User: The target is the iron superoxide dismutase of Methanothermobacter marburgensis, and the binder is a nanobody.

Target sequence: MEKKFYELPELPYPYDALEPYISEEQLRIHHEKHHQAYVDGANGVLRKLDDARENGEEVDIKAALKELSFHVGGYVLHLFFWGNMGPADECGGEPDGRLAEYIEKDFGSFQRFKKEFSQAAVSAEGSGWAVLTYCQRTDRLFIMQVEKHNVNVIPHFRILMVLDVWEHAYYIDYRNVRPDYVEAFWNIVNWKEVEKRFDDLF

Starting nanobody: QVQLQESGGGLVQAGGSLRLSCTTSGFISSIKPISWFRQAPGEEREFVGRIRTDDDETRYADSVKGRFTISRDNAKNTFYLQMNSLKTEDTAVYYCAALERKSAKVYWGQGTQVTVSS

Here is the predicted structure of the unmutated complex.
Amino acid sequence: MEKKFYELPELPYPYDALEPYISEEQLRIHHEKHHQAYVDGANGVLRKLDDARENGEEVDIKAALKELSFHVGGYVLHLFFWGNMGPADECGGEPDGRLAEYIEKDFGSFQRFKKEFSQAAVSAEGSGWAVLTYCQRTDRLFIMQVEKHNVNVIPHFRILMVLDVWEHAYYIDYRNVRPDYVEAFWNIVNWKEVEKRFDDLF
Amino acid sequence: QVQLQESGGGLVQAGGSLRLSCTTSGFISSIKPISWFRQAPGEEREFVGRIRTDDDETRYADSVKGRFTISRDNAKNTFYLQMNSLKTEDTAVYYCAALERKSAKVYWGQGTQVTVSS
Repeated sequence: MEKKFYELPELPYPYDALEPYISEEQLRIHHEKHHQAYVDGANGVLRKLDDARENGEEVDIKAALKELSFHVGGYVLHLFFWGNMGPADECGGEPDGRLAEYIEKDFGSFQRFKKEFSQAAVSAEGSGWAVLTYCQRTDRLFIMQVEKHNVNVIPHFRILMVLDVWEHAYYIDYRNVRPDYVEAFWNIVNWKEVEKRFDDLF
Repeated sequence: QVQLQESGGGLVQAGGSLRLSCTTSGFISSIKPISWFRQAPGEEREFVGRIRTDDDETRYADSVKGRFTISRDNAKNTFYLQMNSLKTEDTAVYYCAALERKSAKVYWGQGTQVTVSS
């Protein structure tokens, strides 16, 4: 059986679809360079491990698994990120349906949820993500603040929506002003995709 | 409060040129970027191009690249869209828009009609 590797997905929209909130230049570099680098890094580790297993060679497993976790985390989070954004004419606003009901139940209101999620995004130390997740065990929505791509990740929490707050995600457009970038995100959230991710869990 | 007004639209033959103006009123130092969009009947609004107000760097949609040029006149708070080699598919209402960074609000003009006849 042929081994599969990670591949850079095409964006679900043209590179200029998020203007004026995220520029074509910002989105193109983020996808073509940064996301591609995570693909290459993940596959590089996978090939190193495969070759060592086939040839009976030693590998620094601690280093290899740490690199794999980082690169695969980066790959997966960017995959979610592209999917939960879209053009402002079609996106933004508030969710409907089950997701809207759970947001009200678990956060009290959409406004309170938006405030907490925005604070998580703005306050993330260094490079990281703000993430909306669902815990099946407690039937509750949670906000998760991830460092890098793979630190403070809670096992089995199901990812619904991610916001990349690494500087490479916004620096071209927003420079050092992460709060402006976070505020802009709410205009381009693809709530239909987030709702689908949530509904598929039931 | 920022207000935008487009002008310069009209009827032009294919292959021709037209220059649109976007006049701004109000303080624009917090605005990044100034963008042009267009919308044909029954279609979604389409990005055309933008100019960053801090360094005048421009970017264009692939469908207009090489034909359209955005510029500004700082003395008059006016931004221009120079449209050359016009095609019938360029027929649309053209809007300028300003993104206010802190609020993430977009201020729109009323639009100006461009009609390209064959």

What is the site like?

Reply: It is a largely acidic surface of helices and loops. Every structure and binding outcome here is computed, with none measured. Numbering runs sequentially along each chain, and residues are the nanobody's unless marked as the target's.

Framework residues F37 and F47 cover target D16, E19 and P20. CDR2 reaches target I172 and R175, while CDR3 lies across target P20, Y21, D180, E183 and A184.

User: How do S35→F, R50→S and A104→K fare together?

Reply: S35 grazes target P20, R50 brushes target E19, S23 and E25, and A104 rests against target E183 and A184. The candidate is predicted to be very damaging, so the starting design remains the parent. No reliable pose emerges, but the larger side chains may crowd the interface.

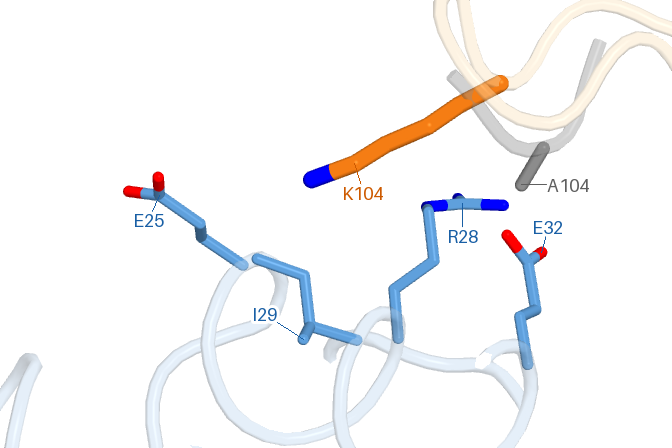
A104→K with target E25, R28, I29 and E32, the parent overlaid on the candidate's pose (old side chain gray, new orange, target blue). Each close-up shows one of several predicted models, with close polar atoms joined by dashes; a bond that most other predictions lack is treated as absent in the text.

User: What about P33→I, E57→D and K102→R?

Reply: P33 skims target P20, E57 sits near the similarly charged target E25, and K102 just reaches target D180 and E183. The calculation strongly disfavors this set, and it is dropped. The pose is uncertain, and those marginal contacts don't explain the loss.

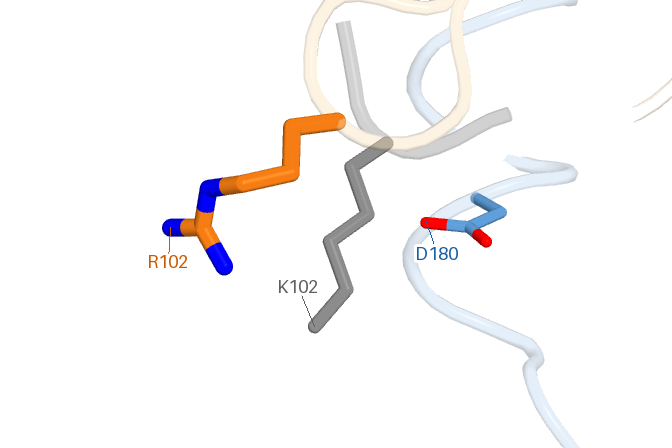
K102→R beside target D180.

User: And L99→I alone?

Reply: L99, in CDR3, lies against target P20 and Y21. Predicted affinity is far lower, so leucine stays. The nanobody cannot be placed with confidence. Isoleucine is similarly hydrophobic but branches nearer the backbone, which suggests that shape matters here.

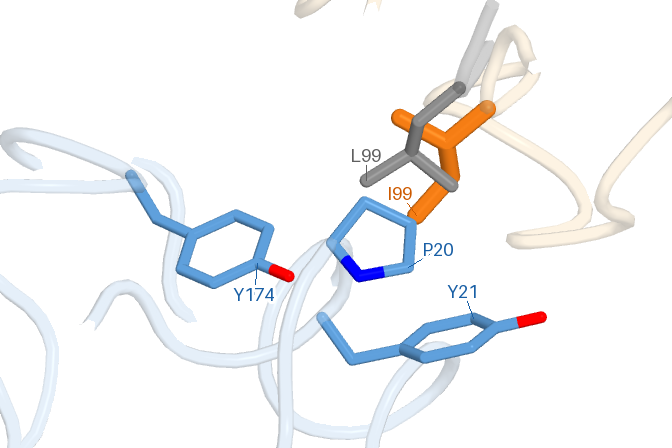
L99→I with target P20, Y21 and Y174.

User: Suppose CDR2 takes R50→Y, R52→K and R59→N.

Reply: R50 makes only light contact, R52 hydrogen-bonds to the backbone of target I172, and R59 forms salt bridges with target E24 and E25. The mutations are predicted to be tolerated, without displacing the parent. Y50 leans on target E19 and S23, K52 keeps the backbone bond and pairs with target D173, and N59 hydrogen-bonds to target E24. These contacts may offset the lost bridges.

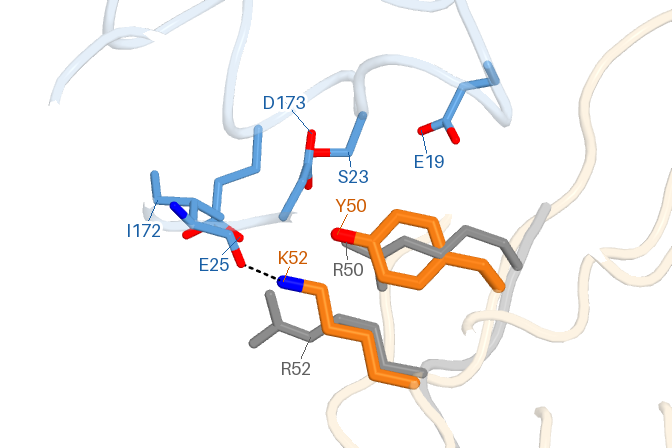
R52→K and R50→Y with target E19, S23, E25, I172 and D173.

User: What happens with D56→G, R59→S and S103→T?

Reply: D56 has no lasting contact, R59 bridges to target E24 and E25, and S103 grazes target E183. This is a predicted gain and becomes the parent. Neither G56 nor S59 holds the target, and T103 remains peripheral, but D62 gains a salt bridge with target R28. The interface may settle differently, though no single mutation can be credited.

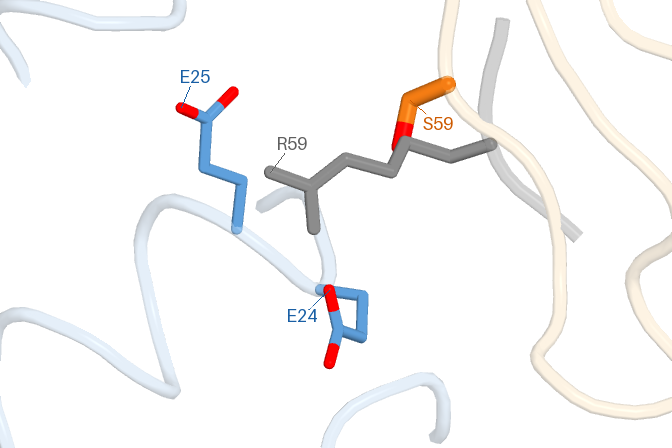
R59→S with target E24 and E25.

User: How about R52→A, R101→W and T103→K?

Reply: In this parent, R52 bonds to target I172 and D173. R101 hydrogen-bonds to the backbone of target D173 and lies against target Y174 and D180, while T103 brushes target E183. A large loss is predicted, and the parent stands. There is no dependable pose; removing two arginines plausibly costs polar contacts on this acidic surface.

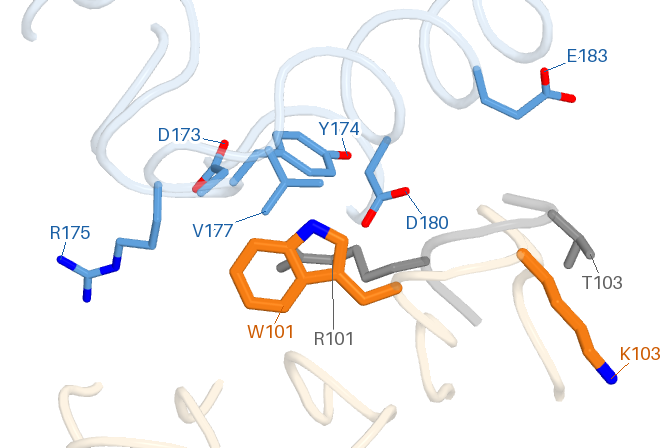
R101→W and T103→K with target D173, Y174, D180 and E183.

User: And K32→L, G56→D and R101→Y?

Reply: K32, in CDR1, and G56 lack steady contacts, whereas R101 engages target D173, Y174 and D180. The combination is predicted to be advantageous and is carried forward. Y101 rests on target D180, while L32 and the restored D56 have no steady partner. R50 trades its salt bridge with target E25 for one with target E19, and R52 adds a bond to the backbone of target D173, so the benefit may be indirect.

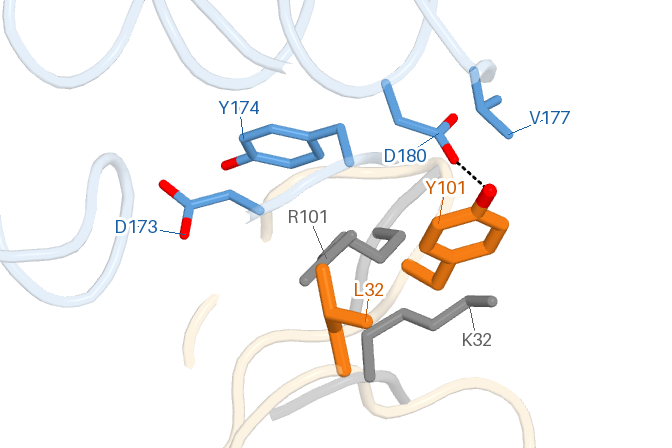
R101→Y and K32→L with target D173, Y174, V177 and D180.

User: What does V106→W do?

Reply: V106, in CDR3, sits against target Y21. Tryptophan is predicted to destabilize the complex severely, so valine is kept. No trustworthy pose results, perhaps because the indole is too large for the space.

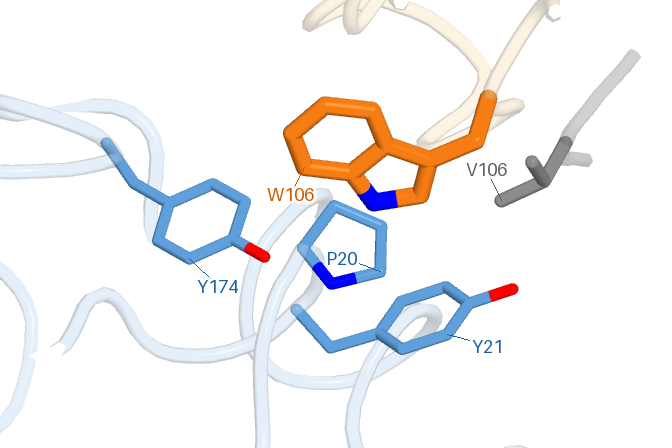
V106→W with target P20, Y21 and Y174.

User: Consider S35→M, R52→W and A104→L.

Reply: S35 skims target P20, and R52 bonds to the backbones of target I172 and D173. A104 nestles against target E183 and A184, its backbone hydrogen-bonding to target N187. Predicted affinity is much lower, and the parent is unchanged. With the pose unresolved, crowding and the loss of arginine's bonds are both possible causes.

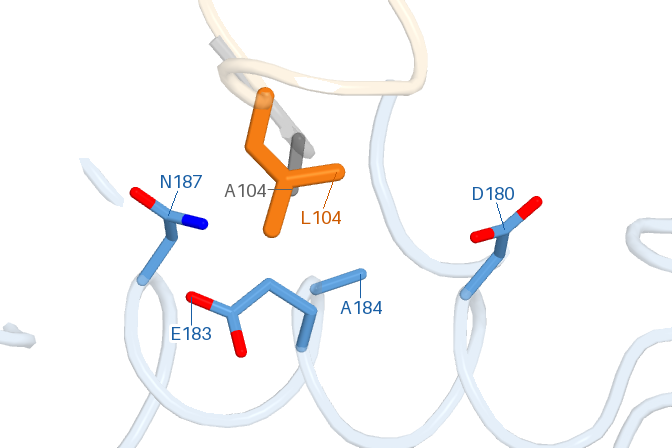
A104→L with target D180, E183, A184 and N187.

User: What of L32→I?

Reply: L32 has no persistent target contact. The calculation slightly disfavors isoleucine, so leucine remains. I32 likewise finds no partner. Elsewhere, R50 gains a salt bridge with target D173 and L99 meets target P20, but A104 loses its bond to target N187, which may tip the balance.

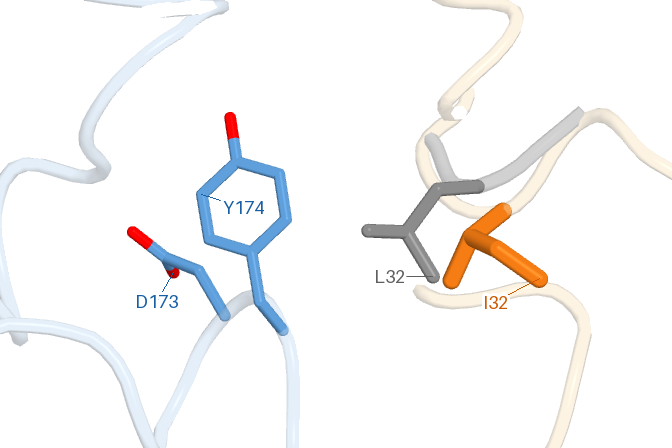
L32→I with target D173 and Y174.

User: And L32→R with R52→L and A104→F?

Reply: L32 lacks a steady partner, R52 holds the backbones of target I172 and D173, and A104 meets target E183, A184 and N187. This candidate is predicted to be highly damaging and is set aside. Its placement is unreliable. Again R52 is lost as position 104 grows, and either could be responsible.

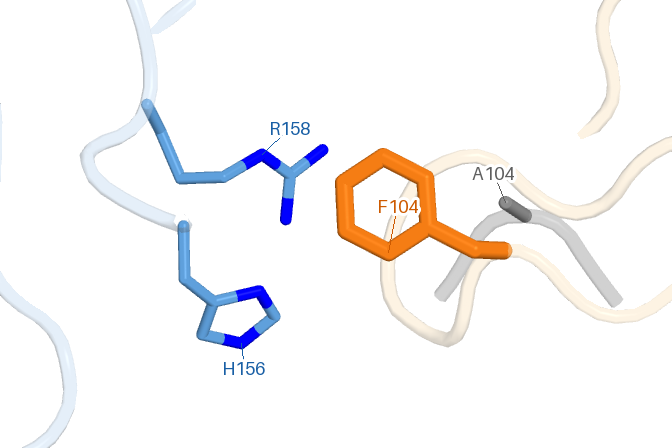
A104→F with target H156 and R158, the parent overlaid on the candidate's pose.

User: What about the reversion Y101→R?

Reply: Y101 lies against target D180. Predicted affinity is slightly higher with arginine, making this the parent. R101 only grazes target D180, though its charge may suit the acidic surroundings. This suggests that the earlier gain came from K32→L, G56→D or both, rather than from tyrosine.

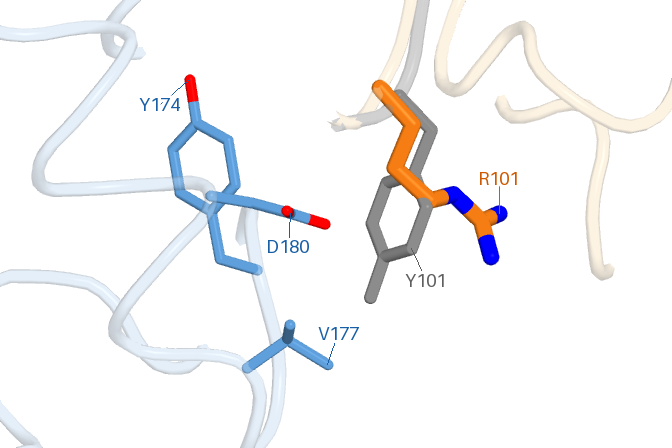
Y101→R with target Y174, V177 and D180.

User: How do L32→R, S35→F and R101→N compare?

Reply: L32 now rests on target Y174, while S35 and R101 lightly touch target P20 and D180, respectively. The predicted loss is large, so the parent holds. R32 bonds to the backbone of target Y174, meets target V177 and pairs with target D180, and F35 presses on target P20. However, F47 loses target D16, and R50 switches its salt bridge from target E19 to target E25. The new contacts may come at the expense of the overall fit.

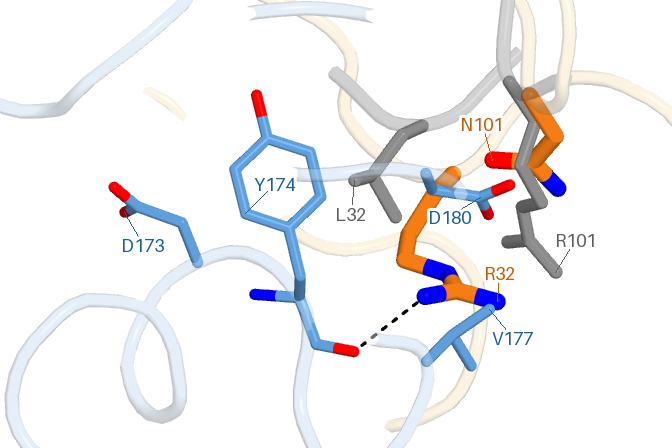
L32→R and R101→N with target D173, Y174, V177 and D180.

User: And T103→S?

Reply: T103 just reaches target E183. The mutation is predicted to be neutral, and threonine stays. Serine makes the same glancing contact, so the methyl group probably matters little.

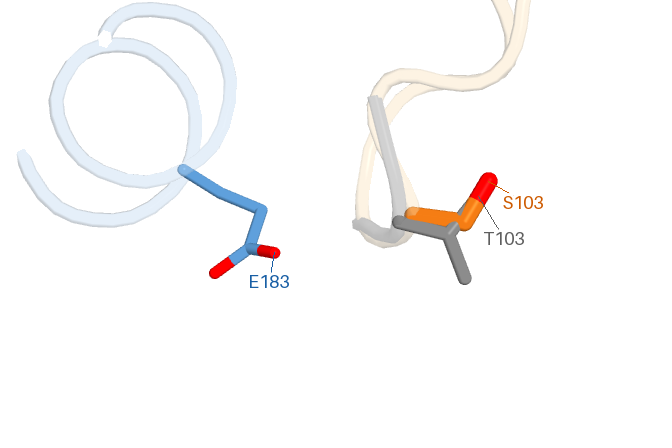
T103→S beside target E183.

User: What does I28→T do?

Reply: I28, in CDR1, makes no steady target contact. Threonine is favored by the calculation and is kept. T28 has no steady contact either, but L99 settles on target P20, and R101 regains target Y174 and the backbone of target D173. Meanwhile L32 releases target Y174, and R50 loses its bonds to target E19 and S23. A shift in the loops is possible, though the contacts don't establish a cause.

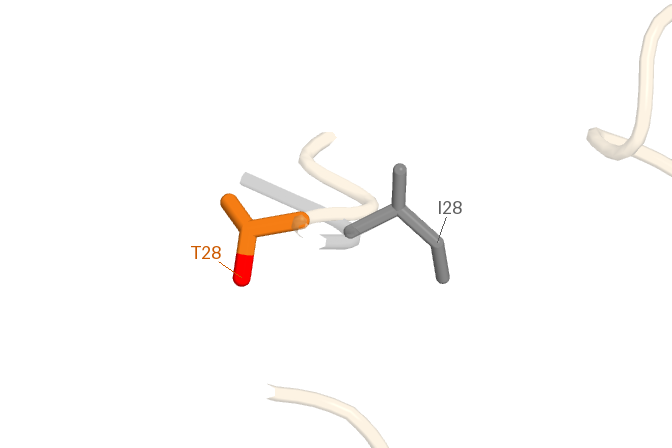
I28→T, with no target residue near enough to draw.

User: Which design is best overall?

Reply: That candidate, which differs from the start by I28→T, K32→L, R59→S and S103→T. Its predicted affinity is far higher than the starting design's, and its interface is modelled with confidence.

Final nanobody: QVQLQESGGGLVQAGGSLRLSCTTSGFTSSILPISWFRQAPGEEREFVGRIRTDDDETSYADSVKGRFTISRDNAKNTFYLQMNSLKTEDTAVYYCAALERKTAKVYWGQGTQVTVSS

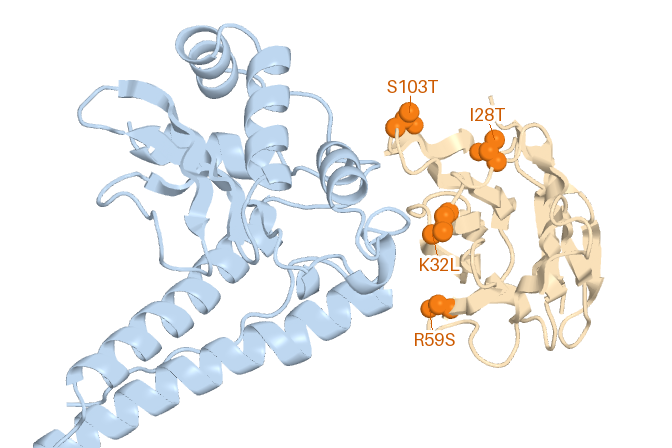
The final complex, with the target pale blue, the nanobody pale orange and side chains that differ from the start as orange spheres.

User: What does this target want from a binder?

Reply: The predictions favor closely fitted aliphatic side chains, L99 and V106, over target P20 and Y21. Isoleucine at 99 and tryptophan at 106 are each strongly disfavored. The aromatic F37 and F47 cover the neighboring loop, though neither is varied.

Position 52 appears to need a positively charged hydrogen-bond donor for target I172 and D173, and position 104 a small residue against target E183 and A184. Bulk at 35 also looks worth avoiding, but all three inferences rest on combined mutations. At 101, arginine is slightly preferred to tyrosine.

Away from these anchors, the predictions favor threonine at 28 and do not require R59's salt bridges. Preserving the close fit seems to count for more than adding positive charge, even on this acidic site.